Researcher: The target is the arsenate reductase ArsC from Pseudomonadota: MKNILFLCTGNSARSIMAEGYMNHAGRGRWRAWSAGSTPTGKVNPFAIETLVVHGIEPPEDARSKTWDEFAAPDAPVMNAVVTVCDNAASEVCPIWPTRDGEVLKKLHWSFPDPAAATGSNEEIRAAFAAVFDDIRTQIDAYLKQS

The starting minibinder is: MMKVFRQAKKYLGMSKKEFEEIRKIVYKKLPNLSGLDFLAVLLFYKLDRNTPSQFDRIIREYFEAKAR

The predicted pose of the binder on its target:
Amino acid sequence: MKNILFLCTGNSARSIMAEGYMNHAGRGRWRAWSAGSTPTGKVNPFAIETLVVHGIEPPEDARSKTWDEFAAPDAPVMNAVVTVCDNAASEVCPIWPTRDGEVLKKLHWSFPDPAAATGSNEEIRAAFAAVFDDIRTQIDAYLKQS
Amino acid sequence: MMKVFRQAKKYLGMSKKEFEEIRKIVYKKLPNLSGLDFLAVLLFYKLDRNTPSQFDRIIREYFEAKAR
């Protein structure tokens, strides 16, 4: 069982959907979490809706939370840390806990911000679905290599 | 059903009173509905600001969206 952490600034949409999908598609091989550098404090309900309409259980502890929780000495040791937005990739991140003889893999997978979508709920849902599909494609490719 | 209420409270700000009222209406019509499918119905209901009388349409729209 390997551990992966998805990071985005707000931890409300992209990182939540990535966490949910990785727990679903990587079940038995990967455990996923998410966090943010400046968490909004609220999970975007369209992110949860998008997971659920795709038949994916929302993360058990789906909350907008600071990445400091994962830098603590007693935090789970990550095998991979993935930034999913450009803002988070440019921020100074904590030093993540490591295990002797293991290399922490740092990855960056940039996705558009679906929360920037405006208009009707249908238009917002379409933006979330499109970003989710990009996330799914990237995670599926990663699971194939891993 | 405790897990679904915790999620509805967390993601939608739903009170226990509102949750139980909707649960009674929905499960009277669909007694075998899964917890995940019920969560989807609650999400459509709250995000589209629908009334309880529209649950048949919301349920149909959820299953149509899921089939895509």

Modeller: Every structure and outcome here is computed rather than measured, and would need experiments to confirm it.

Researcher: The first round makes L36A, L39F and L43Y in binder helix 3. All three leucines touch target V52; L36 also meets target G55, I56 and E57, L39 meets P58, and L43 meets I48 and E49. Is predicted affinity enhanced over the start, our baseline?

Modeller: No, greatly diminished. The variant has no reliable placement on the target. Shrinking one leucine while enlarging two probably spoils a close hydrophobic fit, though no single mutation can be blamed.

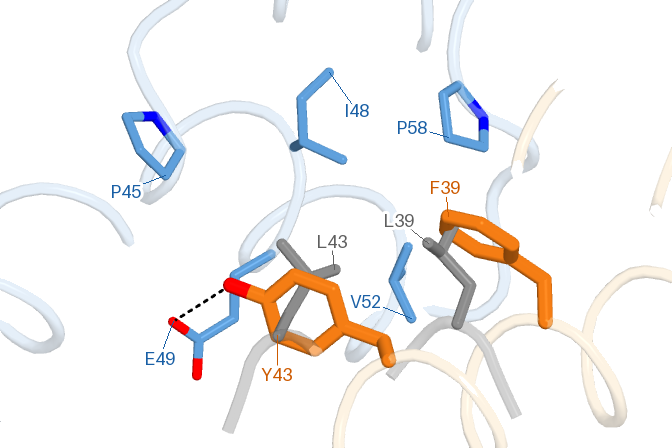
Binder L43Y and L39F by target P45, I48, E49, V52 and P58, with old side chains gray, new ones orange and target residues blue. These views use one predicted model apiece and draw its polar contacts as dashes; a bond that most other predictions lack is treated as absent in the text.

Researcher: Binder K10 forms a salt bridge with target D61 and a hydrogen bond to the A62 backbone. Y11 rests on target V43, I48 and A62, and Y62 on target V53. Would K10E, Y11R and Y62Q tighten or loosen the grip?

Modeller: Loosen it, by prediction, and the new contacts are uncertain. Glutamate may repel target D61, and replacing both rings may cost nonpolar packing.

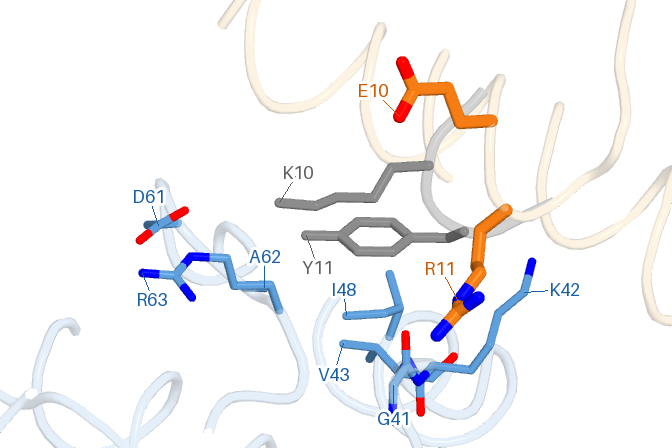
Binder Y11R and K10E, laid onto the earlier pose, near target V43, I48, D61 and A62.

Researcher: L47, in helix 3, lies against target P45, F46 and E49, with a backbone hydrogen bond to N121. Will the target be bound less tightly after L47G?

Modeller: Yes, less tightly in the prediction, with no dependable binding arrangement. Glycine has no side chain to cover that patch and may also weaken the helix.

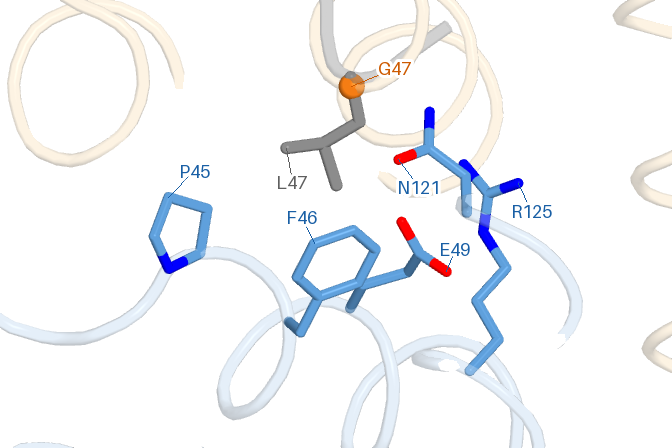
Binder L47G with target P45, F46, E49, N121 and R125.

Researcher: F44, on the same helix, contacts target E49, V53 and R125. Does F44N enhance affinity over the baseline?

Modeller: No, predicted affinity is comparable, and F44 stays. Asparagine only grazes target E49 and R125, but binder R6 gains a salt bridge to target E60, and Y11 a hydrogen bond to the target's P59 backbone. These may offset the lost packing.

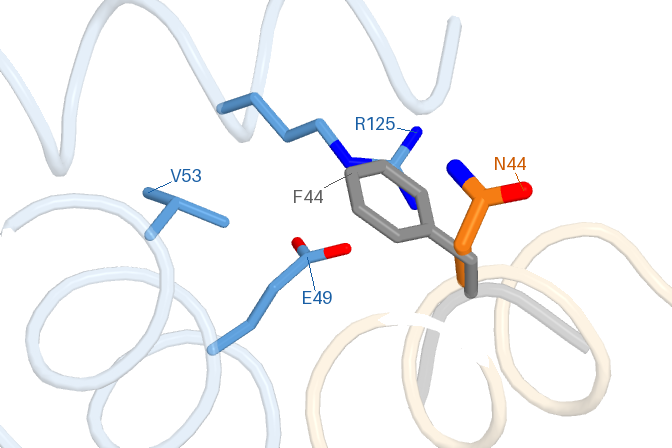
Binder F44N beside target E49, V53 and R125.

Researcher: A40, also in helix 3, just brushes target V52. Would A40G tighten or loosen the grip?

Modeller: Tighten it greatly, as modelled, so this becomes the baseline. Glycine brushes V52 too, so the contacts don't explain the gain. Perhaps losing the methyl group lets the helix settle more comfortably against the target.

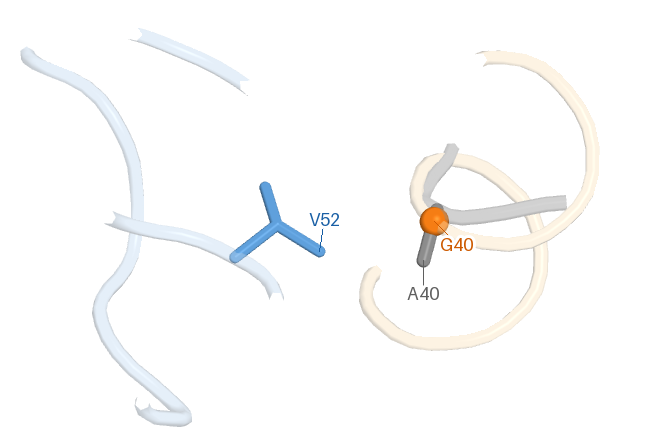
Binder A40G opposite target V52.

Researcher: Y11, in helix 1, sits on target V43, I48 and A62. Will the target be held less tightly after Y11F?

Modeller: Yes, far less tightly, by prediction. The binder adopts a different pose, with F11 against target I48, P58 and A62. Only a hydroxyl is removed, so the penalty may reflect that repositioning more than the ring's own fit.

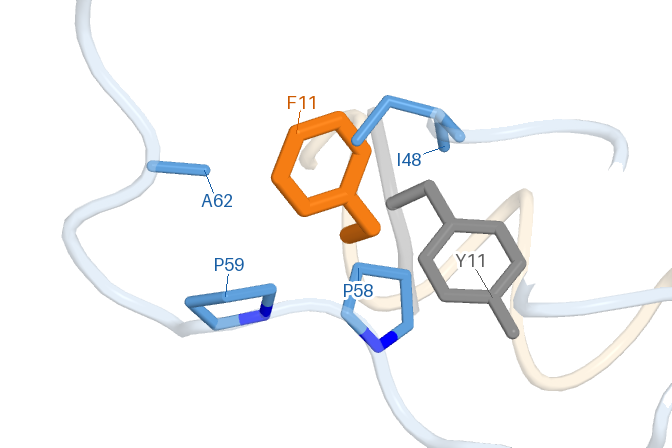
Binder Y11F, with the old binder laid onto the new pose, by target I48, P58, P59 and A62.

Researcher: Next come Q7H, L47H and R68M. Q7, in helix 1, skims target E57 and P58, L47 covers target P45, F46 and E49, and terminal R68 has no lasting contact. Is affinity enhanced?

Modeller: No, computed affinity is diminished. H7 leans on target P58 and E60, while H47 keeps leucine's contacts and adds a hydrogen bond to E49. Helix 1 gains other contacts, though Y11 loses target A62. Histidine may be too polar for the patch at P45 and F46, but its effect isn't isolated.

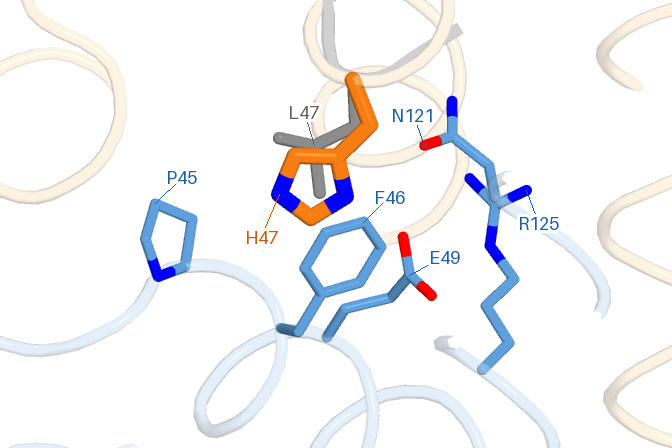
Binder L47H among target P45, F46, E49, N121 and R125.

Researcher: Y11 meets target V43, I48 and A62, neighbouring L12 grazes target P45, and A67 in helix 4 makes no steady contact. Would Y11F, L12G and A67S tighten or loosen the grip?

Modeller: Loosen it, the prediction says. F11 keeps tyrosine's partners, but G12 lets go of P45, and binder L43 loses its packing against target V52. Glycine may make helix 1 a less firm support for the interface.

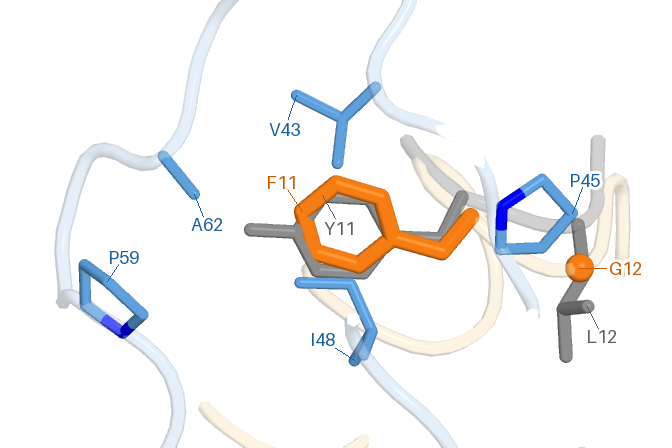
Binder Y11F and L12G near target V43, P45, I48, P59 and A62.

Researcher: L43 nestles against target I48, E49 and V52, K66 in helix 4 brushes target V53, and R68 has no regular partner. Will binding be less tight after L43N, K66W and R68T?

Modeller: Yes, much less tight in the prediction, and no trustworthy pose emerges. A likely contributor is the short, polar asparagine where leucine covered hydrophobic side chains.

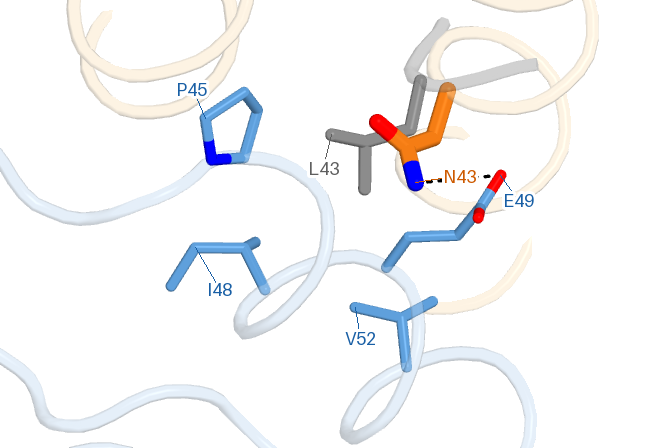
Binder L43N facing target P45, I48, E49 and V52.

Researcher: At those same positions, does the L43V, K66M and R68V variant show enhanced affinity?

Modeller: No, predicted affinity is sharply diminished. V43 keeps only target E49, and binder L36 loses target E57. M66 now rests on target V53 and helix 1 gains contacts, while V68 stays unengaged. Valine is hydrophobic but probably too short to cover I48 and V52, although the other mutations may contribute.

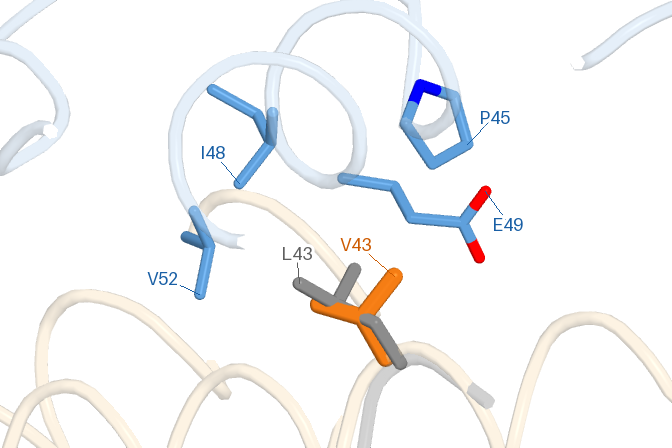
Binder L43V facing target P45, I48, E49 and V52.

Researcher: Q7 lightly touches target E57 and P58, while M2 in helix 1 and I22 in helix 2 have no steady target partners. Would M2K, Q7Y and I22Y tighten or loosen the grip?

Modeller: They are expected to loosen it. Y7 lies along target E57, P58 and E60, hydrogen bonding to E57 and the P58 backbone; K2 and Y22 remain unengaged. However, Y11 loses target A62 and L36 loses target E57. The new ring may compete with those contacts, or Y22 may disturb the binder's fold.

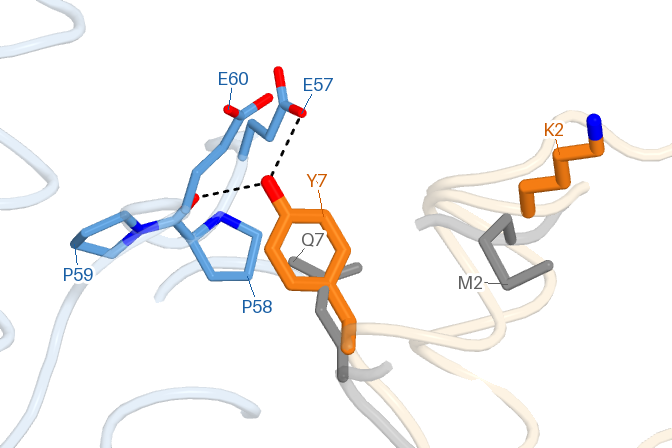
Binder Q7Y and M2K with target E57, P58, P59 and E60.

Researcher: G40 only just reaches target V52. Will the target be bound less tightly after G40Y?

Modeller: Yes, far less tightly, as computed. Tyrosine presses against target E49, V52 and V53, while binder F44 loses E49 and V53. Since F44N gave up similar packing harmlessly on the earlier baseline, the likelier problem is bulk wedged between the two helices.

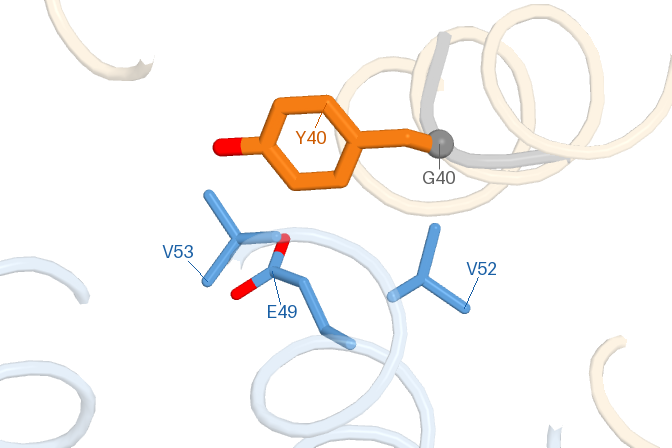
Binder G40Y against target E49, V52 and V53.

Researcher: K66 makes glancing contact with target V53. Does K66V enhance affinity?

Modeller: No, it is comparable in the prediction, so K66 stays. Valine touches V53 just as lightly, suggesting that this edge position contributes little.

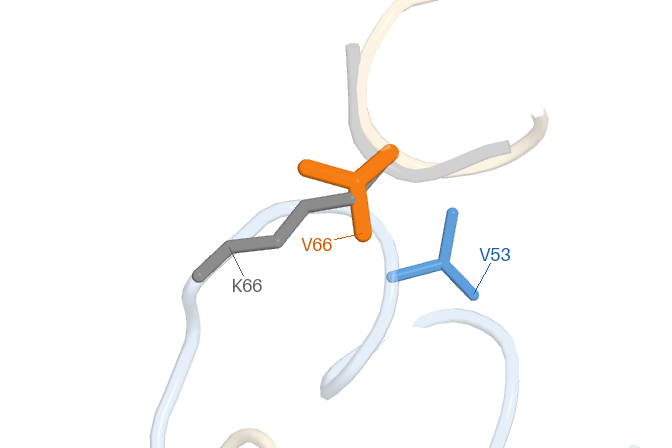
Binder K66V near target V53.

Researcher: Y11 contacts target V43, I48 and A62, whereas K16 in helix 2 and F55 in helix 4 make no lasting target contact. Would Y11F, K16R and F55I tighten or loosen the grip?

Modeller: Tighten it, by prediction, and all three enter the baseline. F11 rests on target I48 and A62, and neither R16 nor I55 engages the target, so the contacts leave the gain unexplained. Y11F alone fared far worse, so its companions may adjust how the binder's helices sit together.

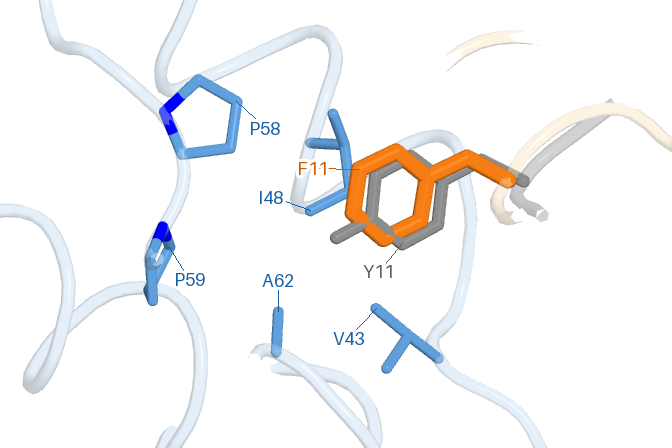
Binder Y11F with target V43, I48, P58, P59 and A62.

Researcher: In this baseline, K10 in helix 1 hydrogen bonds to the target's A62 backbone. Will binding be less tight after K10Q?

Modeller: No, about equally tight as modelled, and K10 is kept. Glutamine makes the same bond, so a positive charge seems unnecessary there.

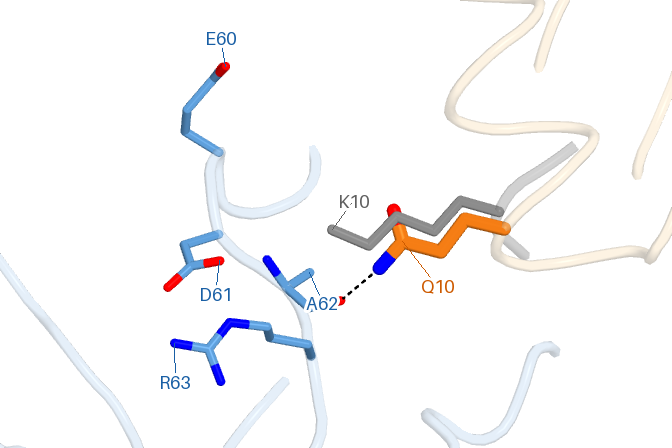
Binder K10Q beside target E60, D61, A62 and R63.

Researcher: Q7 now hydrogen bonds to target E57, and L36 covers target V52, G55, I56 and E57. D48, in helix 3, hydrogen bonds to target N121 and forms a salt bridge with R125. Do Q7D, L36K and D48T enhance affinity?

Modeller: No, predicted affinity is greatly diminished. D7 disengages, perhaps repelled by E57. K36 touches G55 and E57 and bonds to the G55 backbone, but leaves V52 and I56. T48 scarcely reaches N121 and R125, and binder L39 loses target P58. Lost hydrophobic cover and lost charge pairing could both matter.

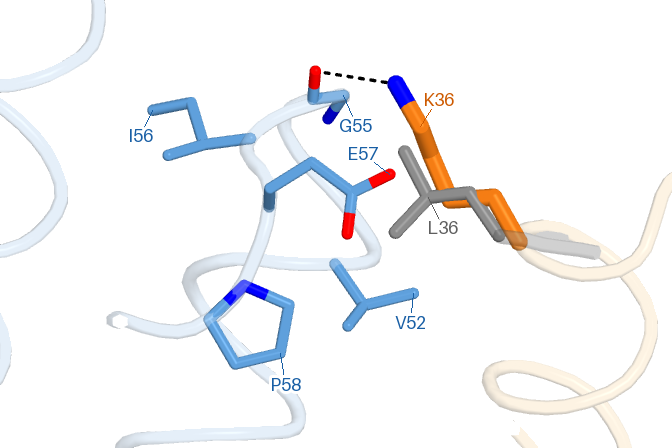
Binder L36K by target V52, G55, I56, E57 and P58.

Researcher: Given K10's bond to the target's A62 backbone, would K10I tighten or loosen the grip?

Modeller: Neither, likely: the prediction is about level, and K10 remains. Isoleucine makes no steady contact, which suggests the hydrogen bond itself is dispensable.

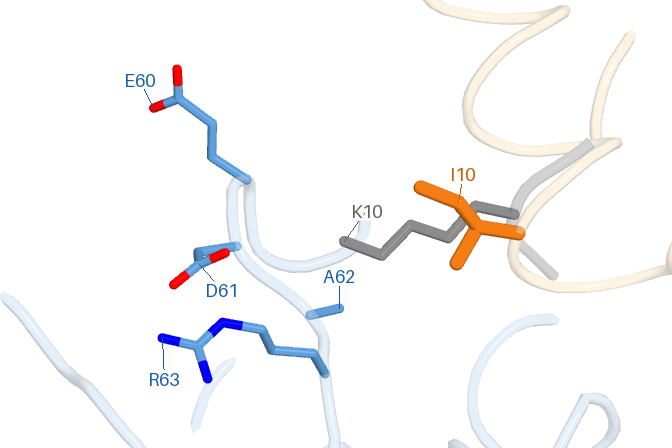
Binder K10I beside target E60, D61, A62 and R63.

Researcher: Which design is best overall?

Modeller: The one carrying Y11F, K16R, A40G and F55I. Its interface is modelled with confidence, and it is predicted to bind far better than the start: MMKVFRQAKKFLGMSRKEFEEIRKIVYKKLPNLSGLDFLGVLLFYKLDRNTPSQIDRIIREYFEAKAR

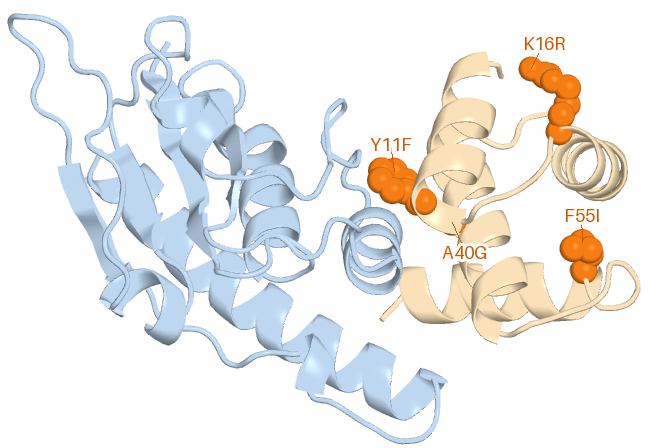
The final complex, with the target pale blue, the binder pale orange and side chains that differ from the start as orange spheres.

Researcher: What does this target want from a binder?

Modeller: The predictions favor a closely fitting hydrophobic face on helix 3. Binder L36, L39 and L43 surround target V52, and L47 covers target P45 and F46, though only L47 was changed alone. Position 40 should be tiny, with glycine preferred to alanine and tyrosine strongly disfavored.

Around that face, the best design places an aromatic ring at 11 against target I48 and A62, with phenylalanine helping only in the variant that also carries K16R and F55I. Binder Y62 rests on target V53, K3 and Q7 pair with target E57, and D48 with target N121 and R125; their separate worth is untested. Binder positions 10, 44 and 66 tolerate the single mutations tried.

The predictions argue against shortening the leucines or swapping them for polar or aromatic residues, and probably against acidic side chains facing target E57 and D61. Extra contacts at the rim are no assurance of improvement, since several variants gain them and still fare worse.